Biochemist: The target is a bacterial SGNH hydrolase-type esterase domain-containing protein: MIDANLLRGALEIERTTHGLLPHRLPRWARDQAGEPQVAMVEAEPSGVRLALRTAATWIELDTLPTRVGYAGAPARPAGAYDLRVDGELRARAVADGGDTVSIDMATGARTVTPGPAATLRFDGLPAGEKDVEIWLPYRERTELRDLRADAPVRPMPDRGRRVWVHHGSSISHGSNTDGPSTTWPALAAHTGGVELINLGFGGSALLDPFTARVIRDTPADLISVKIGINLVNADLMRRRAFGPAVHGFLDTIRDGHPDVPLLTVSPILCPIHEDTPGPGAFDLDALAEGRLAFRATGDPAEVAAGKLTLRVIRDELARITASRNDPHLHYLNGLELYGEADAEALPLPDALHPDAETHRLIGSRFAGRVFRPGGAFHPG

The starting minibinder is: NVRKKLRKSRKKAKKNPDAFEILSLMLVPLDRVNGTDEELTDEQEKIFKSRVKNMLKILPVEFL

Computed backbone of the complex, before any changes:
């Protein structure tokens, strides 16, 4: 049986008949959301890890993943676990087995097919006492059943690191990166020596009031919110609603965090949506060639009528941040993380999400901007 | 033949699991309209295209 005190990065831990299930939203927020997408993505444990101190030379983790798919399609690839030793990535593994939830697209019917738990074994760890982290797959629900080792395991000591709560889209969630500890927020947290709570929610960075209340209620030393791309993809709101929604989101955070460094981050470059509104759609020509890519379907002329693009969002976030007279509120232009020159060198493979190499670039630049002297997250 | 074209596209997607999934899902409404390798009638093709269009609207939200 795993001690819940070994887990970091979750906001709530549910004890199930299959073990410990980490959540990135508390029960009340899950109940209020009322959205199947939110219910799925909050349980995908981006940023969640076991954090251990041990002299063990091997560790075994019994885990039960649950993968959701659609009837008629093959199972989605299993997500990776990352093992880090004293901060360095040493191993990456995939769990065989687990439960499958199959959805019939025509009826909405859900069929659960139970499967076996998996045992992940990590061999050949260095001798002597060391810090070990096992990062959970960022894209599949994971229940932790048991942990075994050839030496005692205890929680990694509290080293007084600042807690960084980050909220964002699928890009913050980790889409298209190669492992759970190499998402751009995980890389930035590692560089900055901070404890990450990753509230990146695929498809669901939509200025939801319940998300702001979760952030309000979460102990944090540093807060960032990266907002825009999902609002454009969903064609969710116009500029007249966007401004008040941002103010309301920030007001709610400030009700619990009056003086915490709070950073608004505008979107990275996304050429399909810089000047073209949503909604987003699949590029059917790319699909015919066996590639996934997105395209924008909106009308650029409707920007004058208030439709959002990434350019509009950057302008509005900068204006709103400056207008609030909040000495601990900061703005970071996402183009400083990934801009036009970067898109020429490292194009977005699907026209929307950065790949693993670009996640590393973004993480490095974010850390370099915010943790340096004078940066929003600098401790002095 | 629509089925043959979809299978060719899916074969091209063997290293792209998301594209492979979407192309596999397009075969579901095709099978419901006509489960054989015969050419679709004009009415069958209209129904198939409508179902695929609706499916693709739903799926982009999940992949975002």
């Amino acid at each position: 049986m795993i001690d819940a005190n070994l887990l970091r990065g979750a906001l709530e831990i549910e004890r199930t008949t299959h073990g410990l299930l980490p959540h990135r939203l508390p029960r009340w927020a899950r109940d209020q959301a009322g959205e199947p997408q939110v219910a799925m993505v909050e349980a995908e444990p981006s940023g969640v890890r076991l954090a251990l101190r041990t002299a063990a030379t091997w560790i075994e983790l019994d885990t039960l993943p649950t993968r959701v798919g659609y009837a008629g399609a093959p199972a989605r690839p299993a997500g990776a676990y990352d093992l880090r030793v004293d901060g360095e990535l040493r191993a990456r593994a995939v769990a065989d087995g687990g439960d499958t939830v199959s959805i019939d697209m025509a009826t909405g019917a859900r069929t659960v097919t139970p499967g076996p738990a998996a045992t992940l074994r990590f061999d050949g760890l260095p001798a002597g006492e060391k810090d070990v982290e096992i990062w959970l797959p960022y894209r599949e629900r994971t229940e932790l059943r048991d942990l075994r080792a050839d030496a005692p395991v205890r929680p990694m000591p509290d080293r007084g690191r600042r807690v960084w709560v980050h909220h964002g889209s699928s890009i913050s969630h980790g889409s298209n990166t190669d492992g759970p500890s190499t998402t751009w927020p995980a890389l930035a947290a590692h560089t900055g020596g901070v404890e990450l709570i990753n509230l990146g929610f695929g498809g669901s960075a939509l200025l939801d009031p319940f998300t702001a209340r979760v952030i309000r209620d979460t102990p944090a030393d540093l807060i960032s919110v990266k907002i825009g791309i999902n609002l454009v993809n969903a064609d969710l709101m116009r500029r007249r609603a966007f401004g008040p929604a941002v103010h309301g989101f920030l007001d709610t955070i400030r009700d619990g965090h009056p003086d915490v460094p709070l950073l608004t981050v505008s979107p990275i470059l996304c050429p399909i949506h810089e000047d073209t509104p949503g909604p987003g759609a699949f590029d059917l020509d790319a699909l015919a060639e066996g590639r996934l890519a997105f395209r924008a379907t909106g009308d650029p002329a409707e920007v004058a009528a208030g439709k959002l693009t990434l350019r509009v969002i950057r302008d509005e976030l900068a204006r709103i941040t400056a207008s609030r007279n909040d000495p601990h509120l900061h703005y970071l232009n996402g183009l400083e993380l990934y801009g036009e020159a970067d898109a020429e060198a490292l194009p977005l493979p699907d026209a929307l999400h950065p790949d693993a190499e670009t996640h590393r670039l973004i993480g490095s630049r974010f850390a370099g901007r915010v943790f340096r002297p004078g940066g929003a997250f600098h401790p002095g | 033949n629509v089925r043959k074209k979809l299978r060719k596209s899916r074969k091209k997607a063997k290293k792209n699991p998301d594209a492979f999934e979407i192309l596999s899902l397009m075969l579901v409404p095709l099978d419901r309209v006509n489960g054989t390798d015969e050419e679709l009638t004009d009415e069958q093709e209209k129904i198939f295209k409508s179902r695929v269009k609706n499916m693709l609207k739903i799926l982009p939200v999940e992949f975002l």

Structural biologist: All structures and binding effects here are computational predictions, not experimental measurements.

Biochemist: Binder Pro17, in helix 2, rests against target Pro77. Gain, loss or no change from Pro17Gln?

Structural biologist: A large predicted loss, with no reliable placement on the target. Proline's rigid ring may both stabilize the start of the helix and suit this nonpolar contact.

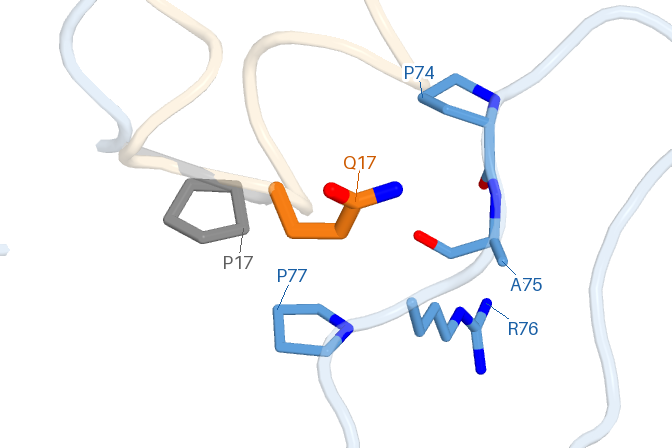
Pro17Gln overlaid on the parent's pose near target Pro74, Arg76 and Pro77, with the old side chain gray, the new one orange and target residues blue. Here and below, any dashes link polar atoms that lie close in one sampled model; only those that persist from model to model count as bonds in the text.

Biochemist: Binder Lys12, in helix 1, forms a salt bridge with target Glu289. Does Lys12Tyr improve affinity?

Structural biologist: No, predicted affinity drops sharply, and the binding mode becomes uncertain. Tyrosine cannot supply the positive charge, which probably matters here.

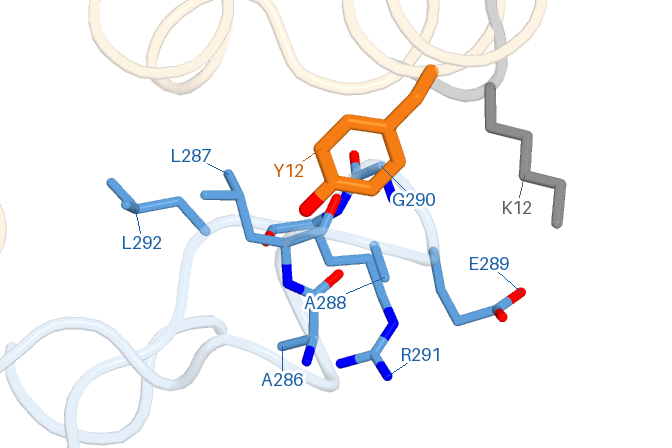
Lys12Tyr overlaid on the parent's pose near target Ala288, Glu289 and Gly290.

Biochemist: Binder Ser24, in helix 2, touches target Ala73. Does Ser24Phe weaken the interaction?

Structural biologist: Yes, the modelled interaction is much weaker, and no convincing complex emerges. There may be too little room for a ring against this target loop.

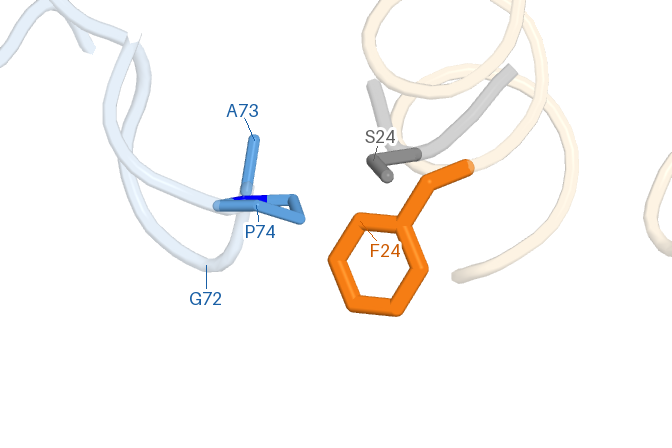
Ser24Phe beside target Gly72, Ala73 and Pro74.

Biochemist: Binder Leu56, in helix 3, lies against target Phe282. Is binding preserved, improved or reduced following Leu56Arg?

Structural biologist: Greatly reduced in the prediction, with no trustworthy pose. Putting a charge into this hydrophobic contact is probably costly.

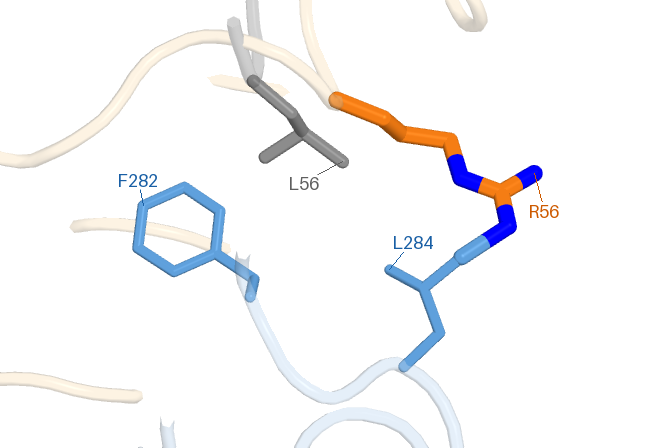
Leu56Arg near target Phe282 and Leu284.

Biochemist: Binder Leu25, in helix 2, contacts target Tyr70 and Ala73. How does Leu25Phe rank against the parent?

Structural biologist: Far below it in predicted binding, without a dependable docking position. Phenylalanine is hydrophobic too, so bulk or shape is the likely problem.

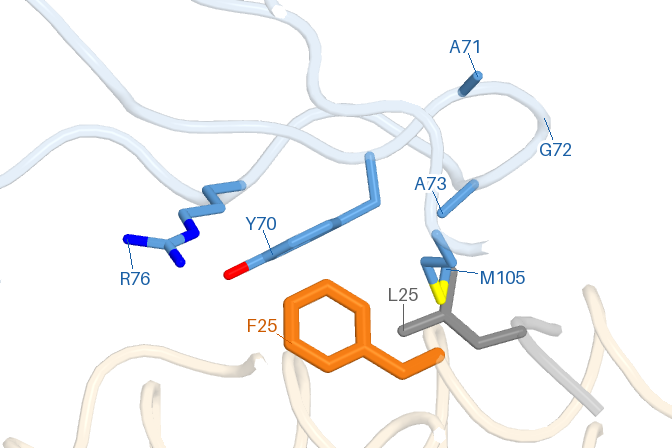
Leu25Phe among target Tyr70, Ala73, Arg76 and Met105.

Biochemist: And Leu25Ile, at that same contact: gain, loss or no change?

Structural biologist: Essentially no predicted change, so leucine stays. Isoleucine keeps target Tyr70 and trades Ala73 for Met105. Binder Pro60 also reaches target Met105, and binder Phe63 takes over from Leu59 against target Tyr70. The site seems to tolerate a leucine-sized aliphatic group better than an aromatic ring.

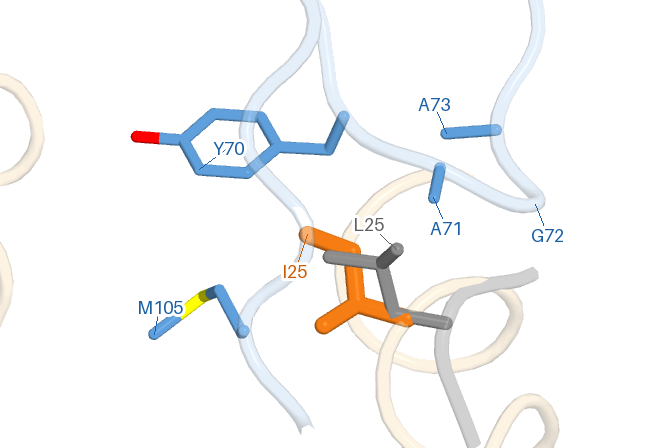
Leu25Ile among target Tyr70, Ala73 and Met105.

Biochemist: Binder Phe20, in helix 2, leans on target Pro74. Does affinity rise with Phe20Arg?

Structural biologist: No, computed affinity falls steeply. Arginine finds no lasting partner, and the binder shifts, with helix 1 losing its Lys12 contact to target Glu289 and making new ones to Gly290. The aromatic ring against proline probably helps anchor the parent.

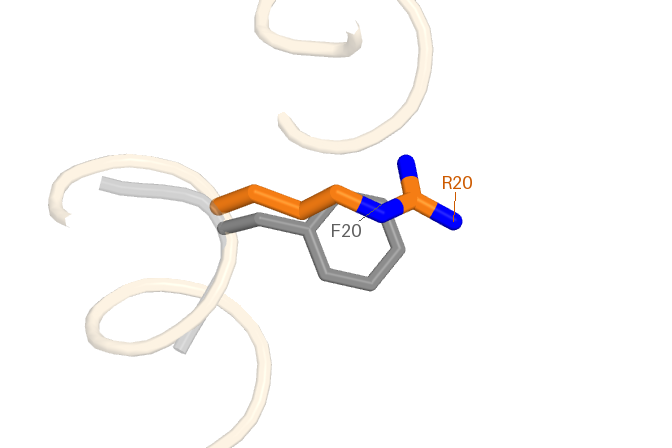
Phe20Arg with the parent overlaid on the new pose and no target residue near enough to draw.

Biochemist: Binder Ala19, also in helix 2, touches target Arg291 and Leu292. Does Ala19Ser weaken the interaction?

Structural biologist: No, the predicted interaction is essentially unaffected, and the parent is retained. The binder shifts, and serine hydrogen-bonds to target Asn176 through both side chain and backbone. Helix 1 rearranges much as with Phe20Arg, so that movement alone need not be harmful. Here the new bonds may offset the lost packing.

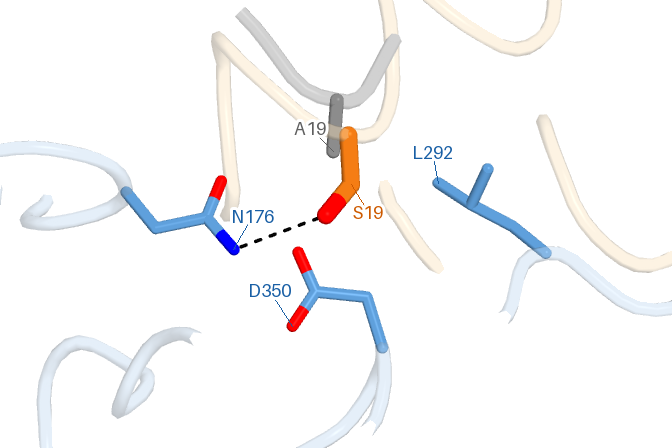
Ala19Ser with the parent overlaid on the new pose, near target Asn176, Leu292 and Asp350.

Biochemist: Binder Phe63, in helix 3, meets target Phe282. Does Phe63Met preserve, improve or reduce binding?

Structural biologist: Predicted binding is preserved, with no clear gain to carry forward. Methionine still meets target Phe282, and the backbone of binder Val61 adds a hydrogen bond to target Gln37. Hydrophobic contact apparently suffices without a ring.

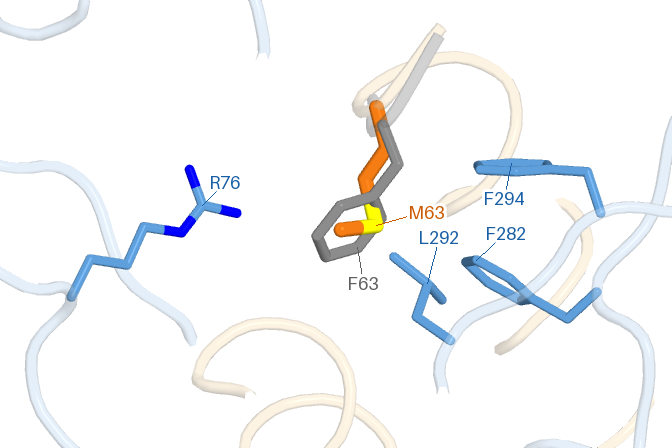
Phe63Met near target Phe282, Leu292 and Phe294.

Biochemist: Binder Leu59, in helix 3, nestles among target Tyr70, Met105 and Phe282. Where does Leu59Glu rank?

Structural biologist: Below the parent in predicted binding. Glutamate holds no stable contact, the binder moves, and binder Glu62 loses its salt bridge to target Arg76. A carboxylate probably suits this greasy patch poorly.

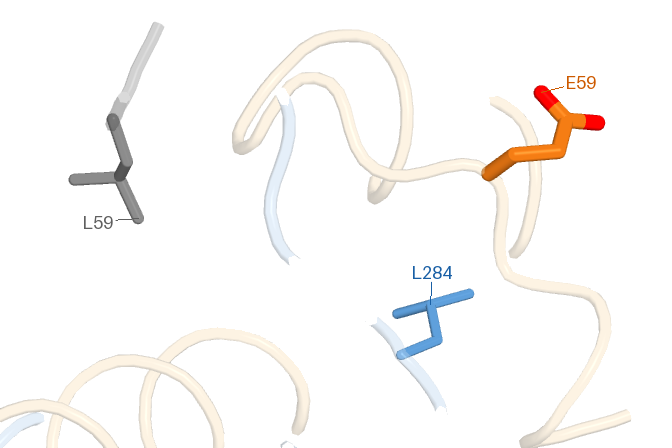
Leu59Glu with the parent overlaid on the new pose, near target Leu284.

Biochemist: Binder Asn16, in the loop before helix 2, only grazes target Gly290, Arg291 and Leu292. Gain, loss or no change from Asn16Ser?

Structural biologist: A large predicted loss, leaving the binder's placement unresolved. Such faint contacts don't explain it; perhaps asparagine supports the turn between the helices.

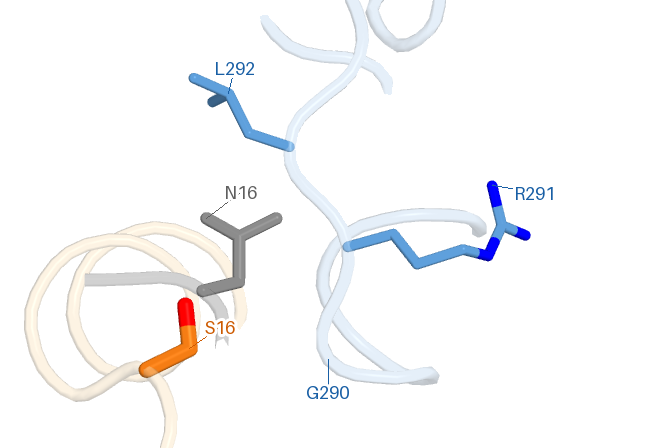
Asn16Ser overlaid on the parent's pose near target Gly290, Arg291 and Leu292.

Biochemist: The binder's C-terminal Leu64 touches target Asn233 and Phe294, and its backbone hydrogen-bonds to target Ser170. Does Leu64Met improve affinity?

Structural biologist: Yes, predicted affinity improves greatly, and this mutant becomes the parent. Methionine keeps those contacts, reaches target Gly280 and Leu352, and adds a backbone hydrogen bond to target His353. Binder Leu56 also picks up target Leu284. The longer, unbranched side chain probably fits deeper into the pocket, positioning the terminal backbone better.

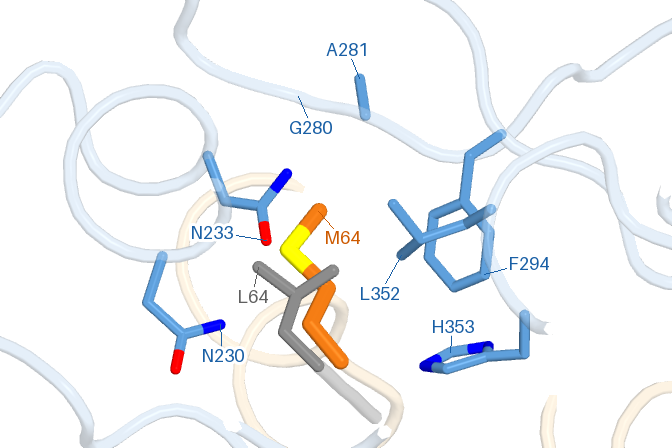
Leu64Met among target Asn233, Gly280, Phe294, Leu352 and His353.

Biochemist: Binder Pro60, in helix 3, sits against target Phe282. Does Pro60Ala weaken the interaction?

Structural biologist: No, the modelled interaction tightens, so the new parent carries both Leu64Met and Pro60Ala. Alanine keeps target Phe282, while binder Ile58 gains target Met105 and binder Leu56 lets go of target Leu284. Alanine restores the backbone NH that proline lacks, which may let the helix settle more comfortably.

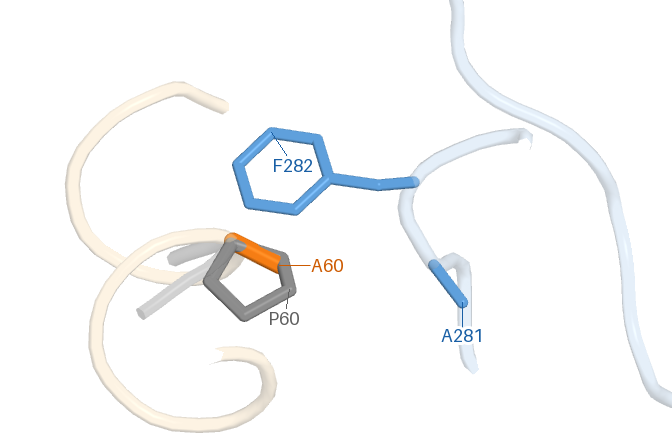
Pro60Ala beside target Ala281 and Phe282.

Biochemist: Binder Asp18, in helix 2, contacts target Leu292. Is binding preserved, improved or reduced following Asp18Glu?

Structural biologist: Preserved, by prediction, and aspartate stays. Glutamate keeps the same charge and the same contact, so its extra length seems to add little.

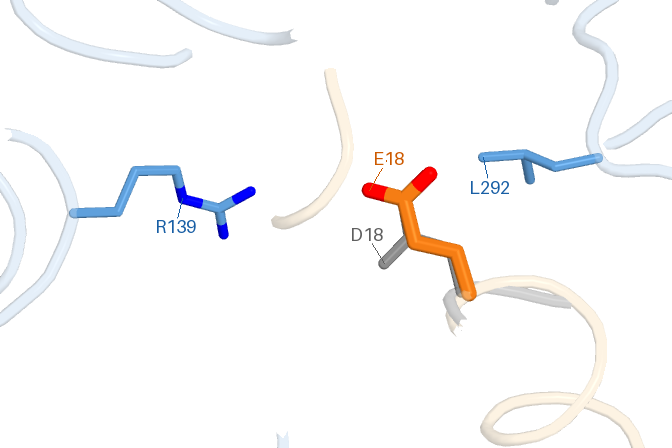
Asp18Glu near target Arg139 and Leu292.

Biochemist: Which design is best overall?

Structural biologist: The one combining Leu64Met and Pro60Ala, which has a confidently modelled interface and is predicted to bind far better than the start: NVRKKLRKSRKKAKKNPDAFEILSLMLVPLDRVNGTDEELTDEQEKIFKSRVKNMLKILAVEFM

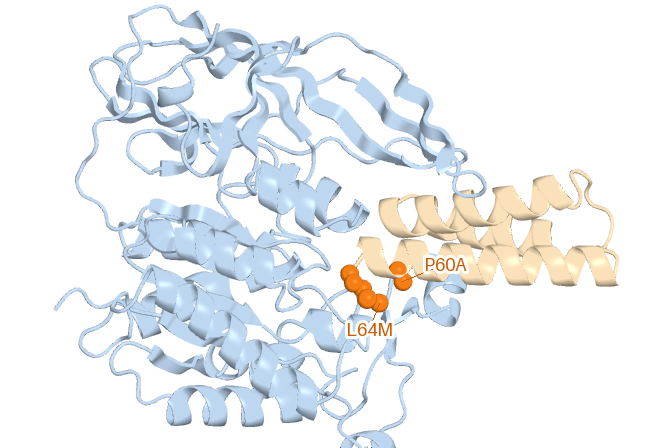
The final complex, with the target pale blue, the binder pale orange and the Ala60 and Met64 side chains as orange spheres.

Biochemist: What does this target want from a binder?

Structural biologist: The predictions favor a hydrophobic face against target Tyr70, Met105 and Phe282, supplied by binder Leu25, Leu56, Leu59 and Phe63, with isoleucine tolerated at 25 and methionine at 63. They prefer alanine to proline at 60, and methionine at 64, packing by target Phe294 and Leu352 while its backbone bonds to target Ser170 and His353.

Around that core, they favor keeping binder Asn16 in the turn, Pro17 and Phe20 against the target's prolines, a small residue at 24, and Lys12 opposite target Glu289. Salt bridges from binder Glu21 and Glu62 to target Arg76, and from binder Arg32 to target Asp104, are also present, though untested by mutation. The predictions argue against charged replacements at binder positions 20, 56 and 59, and aromatic rings at 12, 24 and 25.